# Mutating a minibinder against a Phenylobacterium SRPBCC protein

The target is an SRPBCC family protein from an unclassified Phenylobacterium, or possibly one domain of it: MAQHVEPVELTVTVAALPDRAFDLFQARFGDWWPSDYTFNGADGGAPAFIGIGGAEGELCTELGPHGFRVDWGRTLTFHAGAHLVFLWQIAPDSTPQPNPDLASIVEVRFAPAGAATAVTLTHRAFERHGEGAEDYRAEMVSEYGWPLLLERYRAFVAANP

The starting design is a 63-residue minibinder: FFRGLDKEARRIFHEILTDPDLTEEEFEAYVEEIRKLMEGMDPKTRKKSEGWLKWVKEQFAAR

Here is the predicted structure of the unmutated complex.
Amino acid sequence: MAQHVEPVELTVTVAALPDRAFDLFQARFGDWWPSDYTFNGADGGAPAFIGIGGAEGELCTELGPHGFRVDWGRTLTFHAGAHLVFLWQIAPDSTPQPNPDLASIVEVRFAPAGAATAVTLTHRAFERHGEGAEDYRAEMVSEYGWPLLLERYRAFVAANP
Amino acid sequence: FFRGLDKEARRIFHEILTDPDLTEEEFEAYVEEIRKLMEGMDPKTRKKSEGWLKWVKEQFAAR
């Protein structure tokens, strides 16, 4: 009997209007995403580029030296200022997963909150990863997962109004 | 991504992935180095390193 894995859901309030909050999340992803959380971040390095696809159907990619390229996701929904959904094609062992049927899903919603934006991230469908999915969810909800990543995002927005 | 990877193992995997001129002999030496590092790892870190080793071997074979 297949086991459902509960989604991770977190909300941060960021000091920007929704269009700006969305742009800083998606178009400036590599500016707030930690280099330690990239394929090219080892040994003091950093990716040449890491980003979320900028339109529906576009890949989420990381580029490195000597033509290194890894595709780590694909954008499913791109509603600027409001709603971003992408496949999370990173297996529980942290390797790329080219089969989209074995990918979890990250959904980000941007809702007005006065002069700020409430940004709600939901990471769901962990069970599609197969073995290790429950532990993976636990890692992503831990203090080293989405809580840390979203705090970096919130701080980045605060520094770039 | 890499919270559970050993730092030295991460360095070696990166060397393999980014060296376009890596020879089969150099690759096998890196694999042996990874295997030695894995002997000292805790079970969760070892499991991630095993997955990475499998994936890196696939990338090398496709070159």
């Amino acid at each position: 009997m297949a086991q459902h894995v509960e989604p991770v859901e977190l909300t941060v309030t960021v000091a920007a209007l929704p269009d700006r909050a969305f742009d800083l999340f998606q178009a400036r992803f590599g500016d707030w995403w930690p280099s330690d959380y990239t394929f090219n971040g080892a040994d003091g390095g950093a990716p040449a580029f890491i980003g979320i696809g900028g339109a529906e159907g576009e890949l989420c990619t990381e580029l490195g030296p000597h033509g290194f390229r890894v595709d780590w996701g694909r954008t499913l929904t791109f509603h600027a200022g409001a709603h971003l959904v992408f496949l999370w094609q990173i297996a529980p062992d942290s390797t790329p997963q080219p089969n989209p049927d074995l990918a979890s899903i990250v959904e980000v919603r941007f809702a007005p909150a006065g002069a700020a934006t409430a940004v709600t991230l939901t990471h769901r469908a962990f069970e599609r990863h197969g073995e290790g999915a429950e532990d993976y969810r636990a890692e992503m909800v831990s203090e080293y997962g989405w809580p840390l990543l979203l705090e970096r995002y919130r701080a980045f927005v605060a520094a770039n109004p | 991504f890499f919270r559970g990877l050993d730092k030295e193992a991460r360095r070696i995997f990166h060397e393999i992935l980014t060296d376009p001129d890596l020879t089969e002999e150099e690759f096998e030496a890196y694999v042996e180095e990874i295997r030695k590092l894995m002997e000292g790892m805790d079970p969760k870190t070892r499991k991630k390193s095993e997955g990475w080793l499998k994936w890196v071997k696939e990338q090398f074979a496709a070159r």

The site is made mostly of target loops. The binder's opening residues, F1, F2 and R3, gather around target Y37 and its neighbours. Binder helix 1 runs past target D36, N40, A42 and D43 toward P65 and F68, while helix 3 lies against the target's D93–P96 loop and reaches E139.

All structures and outcomes here come from computation, with nothing measured in the laboratory. Each step mutates the best binder so far, called the incumbent, and is compared with it.

## Step 1: L17N

Binder L17, in helix 1, rests against target F68. With asparagine there, computed binding goes down. The variant cannot be placed reliably, but a polar amide is probably a poor substitute for leucine beside an aromatic ring.

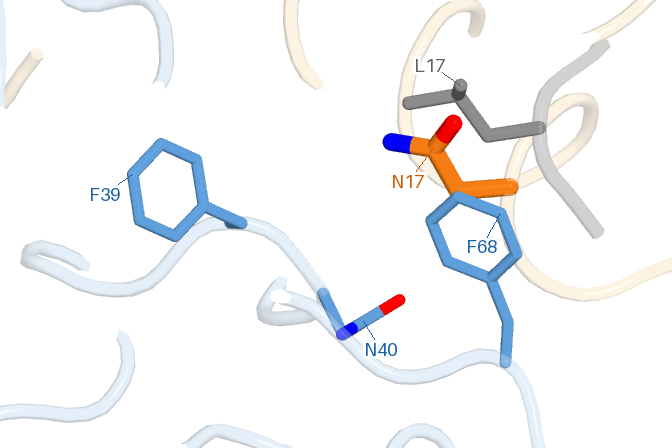
L17N is shown with target F39, N40 and F68, with the old side chain gray, the new one orange and target residues blue. Throughout, dashed lines are the polar contacts of just the one model drawn; only those that persist from model to model count as bonds in the text.

## Step 2: K48Q

Binder K48, in helix 3, forms a salt bridge with target E139. Glutamine is predicted to be deleterious. No dependable pose emerges, though the loss of the positive charge facing E139 is a likely cause.

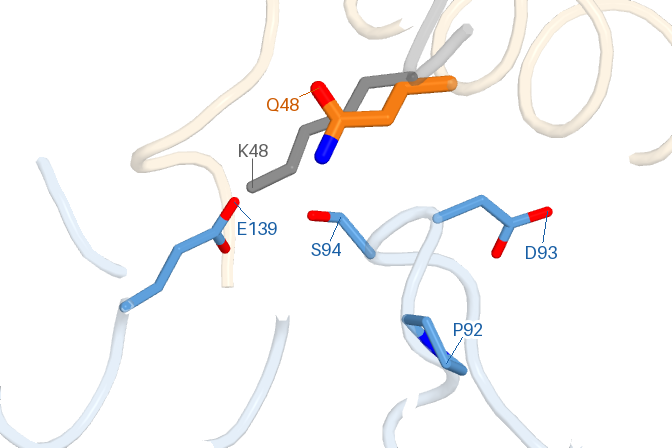
K48Q is shown with target P92, D93, S94 and E139.

## Step 3: P20N

Binder P20, in the loop after helix 1, touches target H66. The asparagine variant is expected to be a weaker binder. Its placement is uncertain; proline may matter because it restricts the backbone while offering a small nonpolar surface.

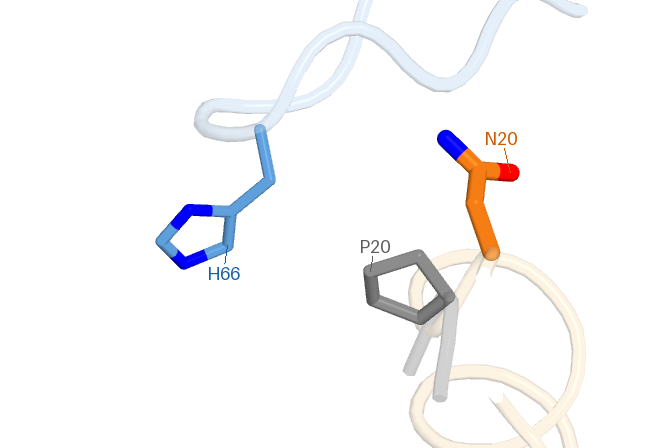
P20N is shown with target H66.

## Step 4: K47Y

Binder K47, in helix 3, only grazes target E131. With tyrosine, computed binding goes up sharply, and this variant becomes the incumbent.

Y47 lies against target P92 and D93. Aromatic rings pack well on proline, which plausibly explains the gain. Elsewhere, binder R10 shifts its packing from target A42 to D36, and binder R10 and H14 gain hydrogen bonds to the target backbone at G41 and N40, respectively. Binder R11 leaves target D43, and binder W52 loses its bond to the backbone of target D93.

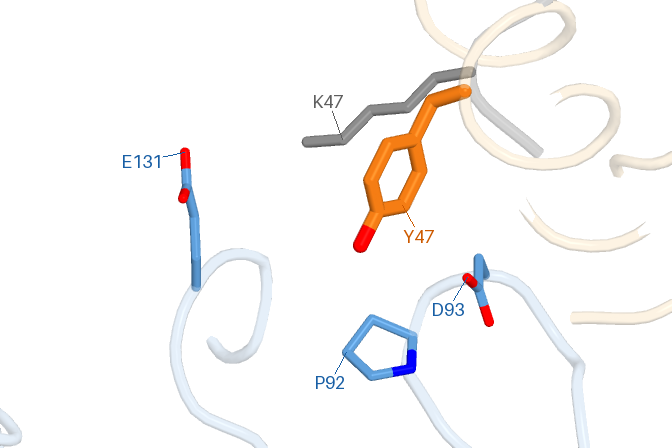
K47Y is shown with target P92, D93 and E131.

## Step 5: W52Q

Binder W52, in helix 3, sits against target F39, S94 and T95 and hydrogen-bonds to the S94 backbone. Glutamine is predicted to be deleterious. Q52 keeps the hydrogen bond but loses the packing, and binder H14 stops packing against target N40. This suggests that tryptophan's broad surface supplies something the bond alone cannot.

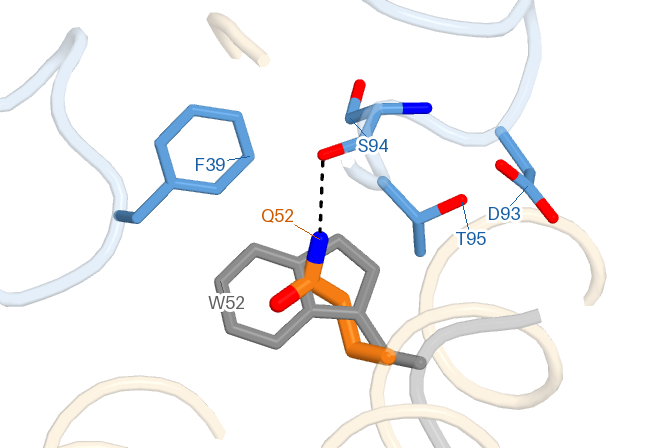
W52Q is shown with target F39, D93, S94 and T95.

## Step 6: G51I

Binder G51, in helix 3, makes only glancing contact with target D93 and T95. The isoleucine variant is expected to be a much weaker binder. There is no trustworthy pose to inspect, but the helix may pass too close to this target loop to admit a branched side chain.

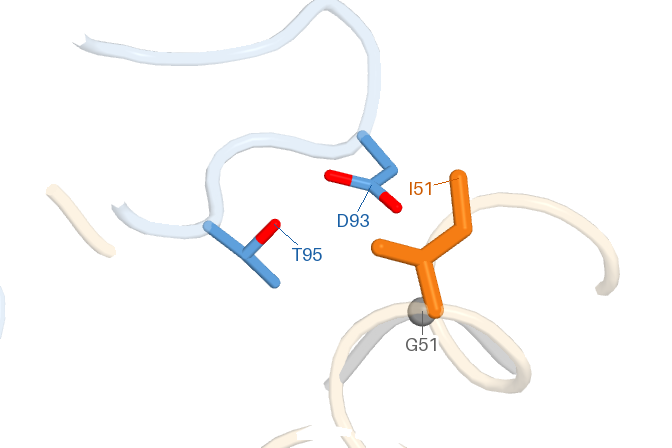
G51I is laid onto the earlier design's pose, with target D93 and T95.

## Step 7: K7H

Binder K7, in helix 1, brushes target D43. Histidine is predicted to be neutral and is not adopted. H7 touches D43 just as lightly, so the position seems peripheral.

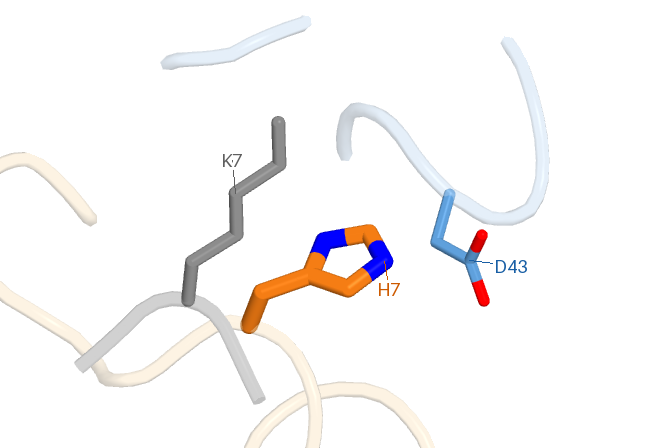
K7H is shown with target D43.

## Step 8: P20L

Binder P20, still against target H66, now becomes leucine. Computed binding goes down steeply. L20 finds no lasting partner, binder H14 loses its packing and hydrogen bond with target N40, and binder R10 stops packing against target D36. Since polar and nonpolar replacements both fare worse, proline's ring shape and rigidity are probably what count.

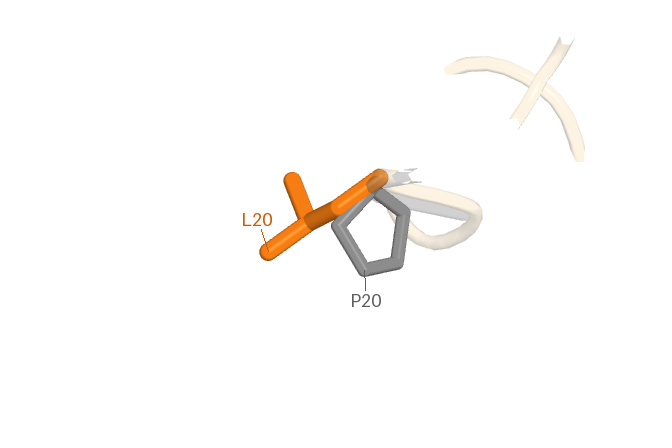
P20L is shown with the old binder laid onto the new pose and no target residue near enough to draw.

## Step 9: K48N

In the incumbent, binder K48 pairs with target E139, lies against D93, and hydrogen-bonds to S94 and the P92 backbone. Asparagine is predicted to be strongly deleterious. As with glutamine, the pose is unresolved. Neither neutral amide has lysine's charge or reach, and this network likely draws on both.

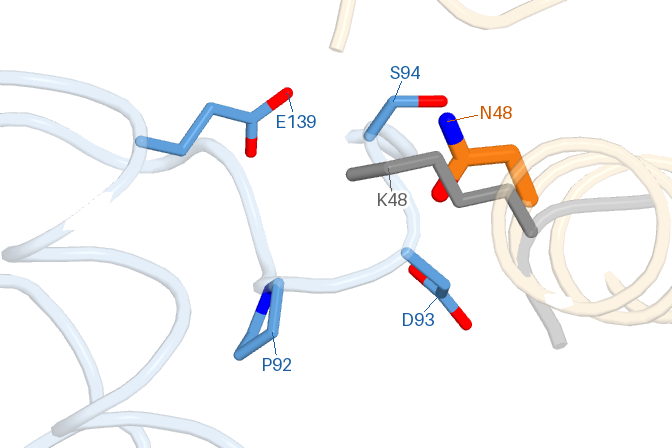
K48N is shown with target P92, D93, S94 and E139.

## Step 10: R10V

Binder R10, in helix 1, leans on target D36 and hydrogen-bonds to the backbone of D36, T38 and G41. The valine variant is expected to be a weaker binder.

V10 touches target A42 and D43, but its side chain cannot donate hydrogen bonds to backbone carbonyls, which is the likely cost. Binder H14 also moves its bond from the backbone of target N40 to that of F39, while binder T18 and P20 lose target P65 and H66.

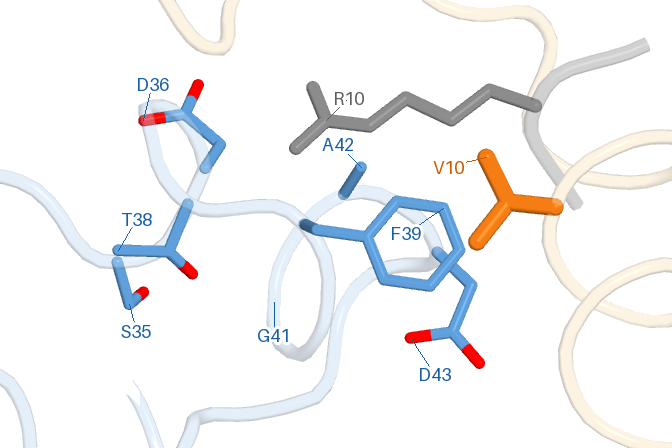
R10V is shown with target residues including D36, T38, G41, A42 and D43.

## Step 11: F2Y

Binder F2, in the opening loop, nestles among target Y37, T38, F39 and S94. With tyrosine, computed binding goes down by a wide margin.

Y2 keeps all those partners except Y37. Binder F1 loses its backbone bond to target S94, and binder R10 trades its D36 packing and G41 bond for contact with target A42. Binder H14 and T18 gain target P65 and F68. The added hydroxyl may fit poorly and displace the binder.

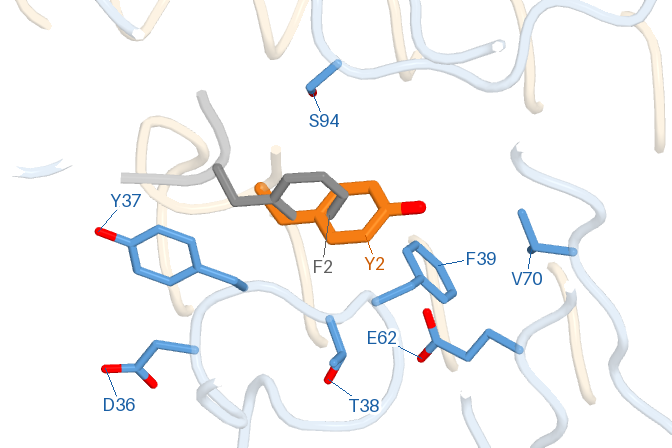
F2Y is shown with target residues including Y37, T38, F39 and S94.

## Step 12: W52H

Histidine replaces binder W52, which covers target F39, S94 and T95. The mutation is predicted to be highly deleterious. Its contacts cannot be assigned with confidence, but histidine, like glutamine, is probably too small and polar to cover this patch.

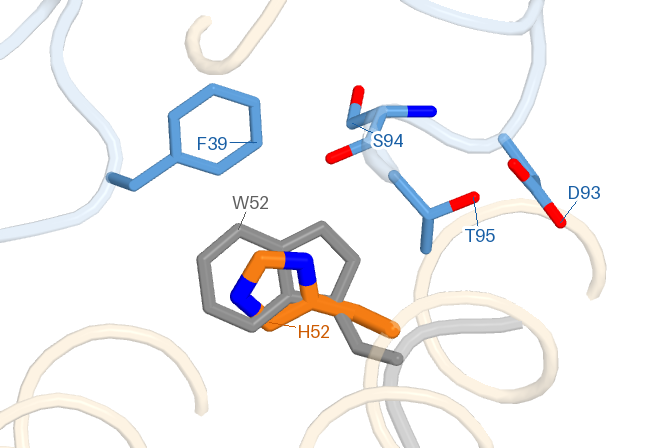
W52H is shown with target F39, D93, S94 and T95.

## Step 13: Y47A

Binder Y47 lies against target P92 and D93. The alanine variant is expected to be a far weaker binder. It has no reliable pose, but with both alanine and lysine trailing tyrosine, the ring's packing appears to be the useful feature.

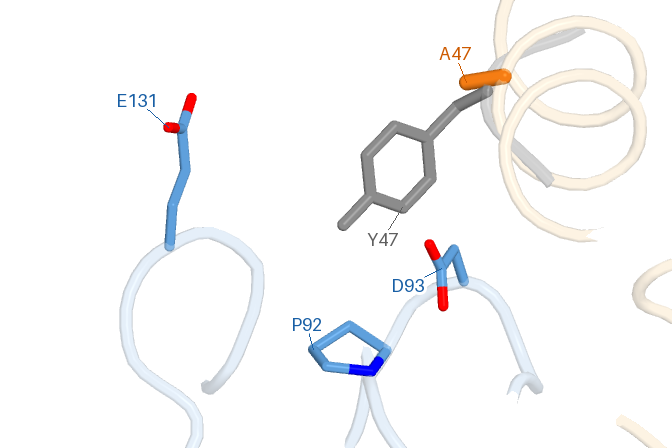
Y47A is shown with target P92, D93 and E131.

## Step 14: F2L

Leucine takes the place of binder F2 among target Y37, T38, F39 and S94. Computed binding goes down. L2 retains only T38 and F39, suggesting that a smaller hydrophobic side chain cannot span the space.

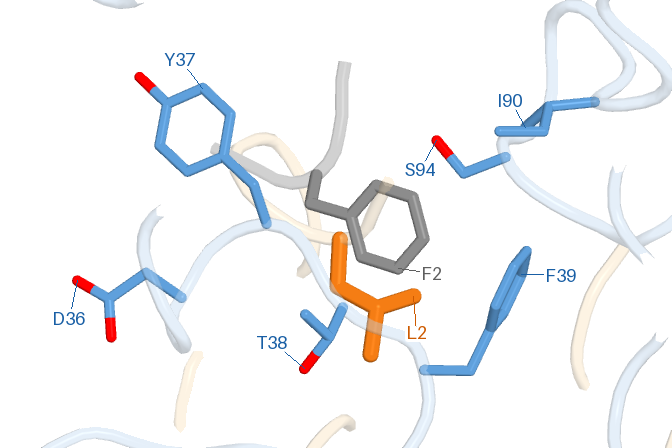
F2L is shown with target D36, Y37, T38, F39, I90 and S94.

## Step 15: F2I

Binder F2, with those same partners, becomes isoleucine. This is predicted to be deleterious. I2 holds target Y37, T38 and F39 but misses S94, and binder R10 loses its packing on target D36 and its bond to G41. Of the residues tried, only phenylalanine reaches both Y37 and S94, which points to a close match of shape.

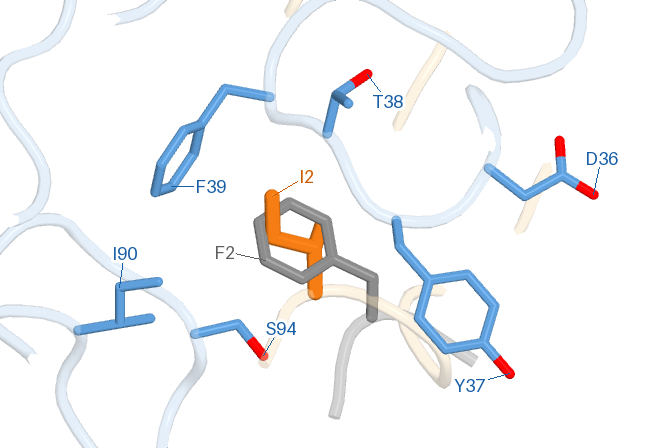
F2I is shown with target D36, Y37, T38, F39, I90 and S94.

## Step 16: E15R

Binder E15, in helix 1, has no persistent contact with the target. Reversing its charge leaves computed binding about the same, and the incumbent stays. R15 also lacks a steady partner. Binder R11 gains packing and a salt bridge with target D43, a reminder that a new contact need not improve a design.

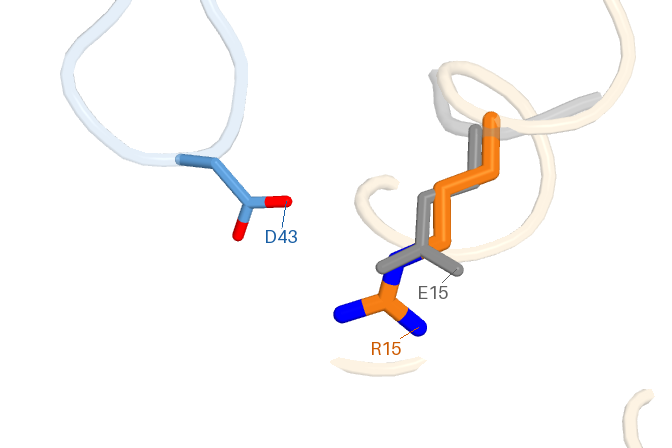
E15R is shown with target D43.

## Step 17: R3F

Binder R3, in the opening loop, rests on target Y144. Phenylalanine is predicted to be beneficial, and the incumbent becomes R3F+K47Y. F3 instead settles against target Y37 and the helix residues E139 and M140. The tyrosine ring and methionine side chain probably suit a nonpolar ring better than a charged arginine.

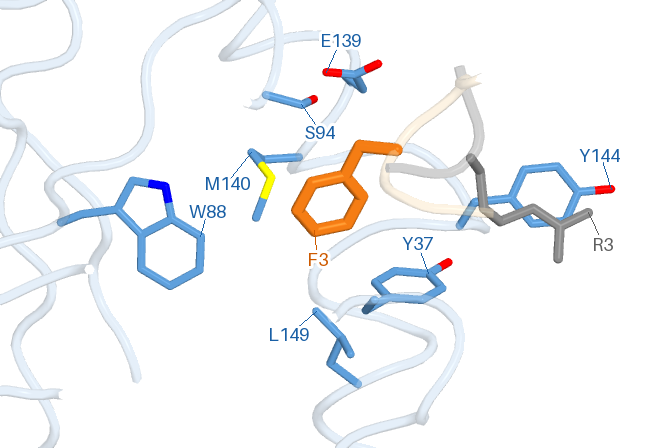
R3F is shown with target residues including Y37, E139, M140 and Y144.

## Step 18: F13I

Binder F13, in helix 1, makes no sustained target contact. With isoleucine, computed binding goes down sharply.

I13 touches target F39, and binder W52 gains a hydrogen bond to target S94 and contact with P96. However, binder R10 and K48 lose their bonds to target T38 and S94, respectively, and binder W55 leaves target F39. Direct contacts at position 13 do not explain the drop; F13 may support the binder's fold and so position other side chains.

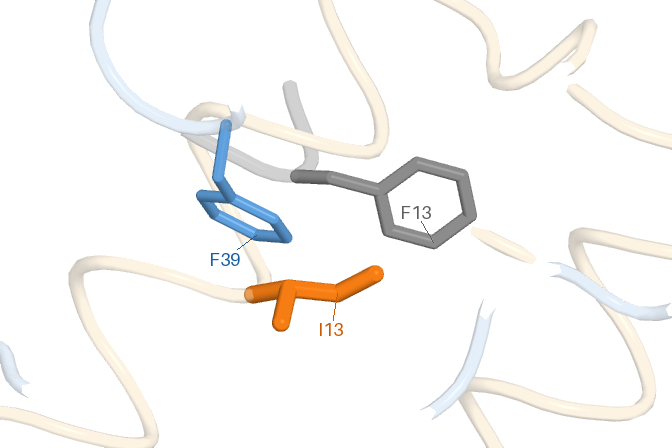
F13I is shown with target F39.

## The final design: R3F+K47Y

The best design overall carries R3F+K47Y: FFFGLDKEARRIFHEILTDPDLTEEEFEAYVEEIRKLMEGMDPKTRYKSEGWLKWVKEQFAAR

It is expected to be a much stronger binder than the starting design, and its interface is modelled with confidence.

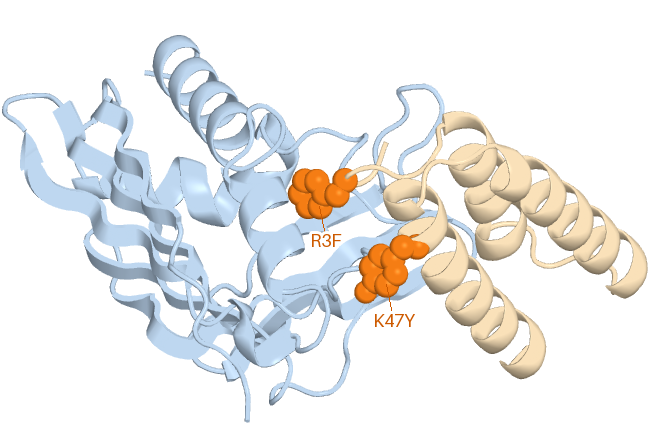
The final complex is shown with the target pale blue, the binder pale orange and the R3F+K47Y side chains as orange spheres.

## What this target wants from a binder

The predictions favor aromatic side chains against the target's Y37–F39 and P92–P96 loops. That means phenylalanine at binder positions 2 and 3, tyrosine at 47 against target P92, and tryptophan at 52 across target F39 and T95. Binder W55 extends this surface to target F68, V70 and P96, although no step tests it.

They also favor long, positively charged donors: binder R10 for the target backbone at T38 and G41, and binder K48 for target S94 and E139. In the final model, binder K44 also pairs with target E139 and binder H14 bonds to the backbone of target N40, but both are untested.

Around these, the predictions favor keeping binder L17 against target F68, binder P20 beside target H66, glycine at binder position 51 and phenylalanine at 13. Binder positions 7 and 15 tolerate the mutations tried. The changes to avoid are a hydroxyl or an aliphatic side chain at binder position 2, shorter neutral residues at 10 or 48, smaller residues at 47 or 52, a polar amide at 17 and added bulk at 51.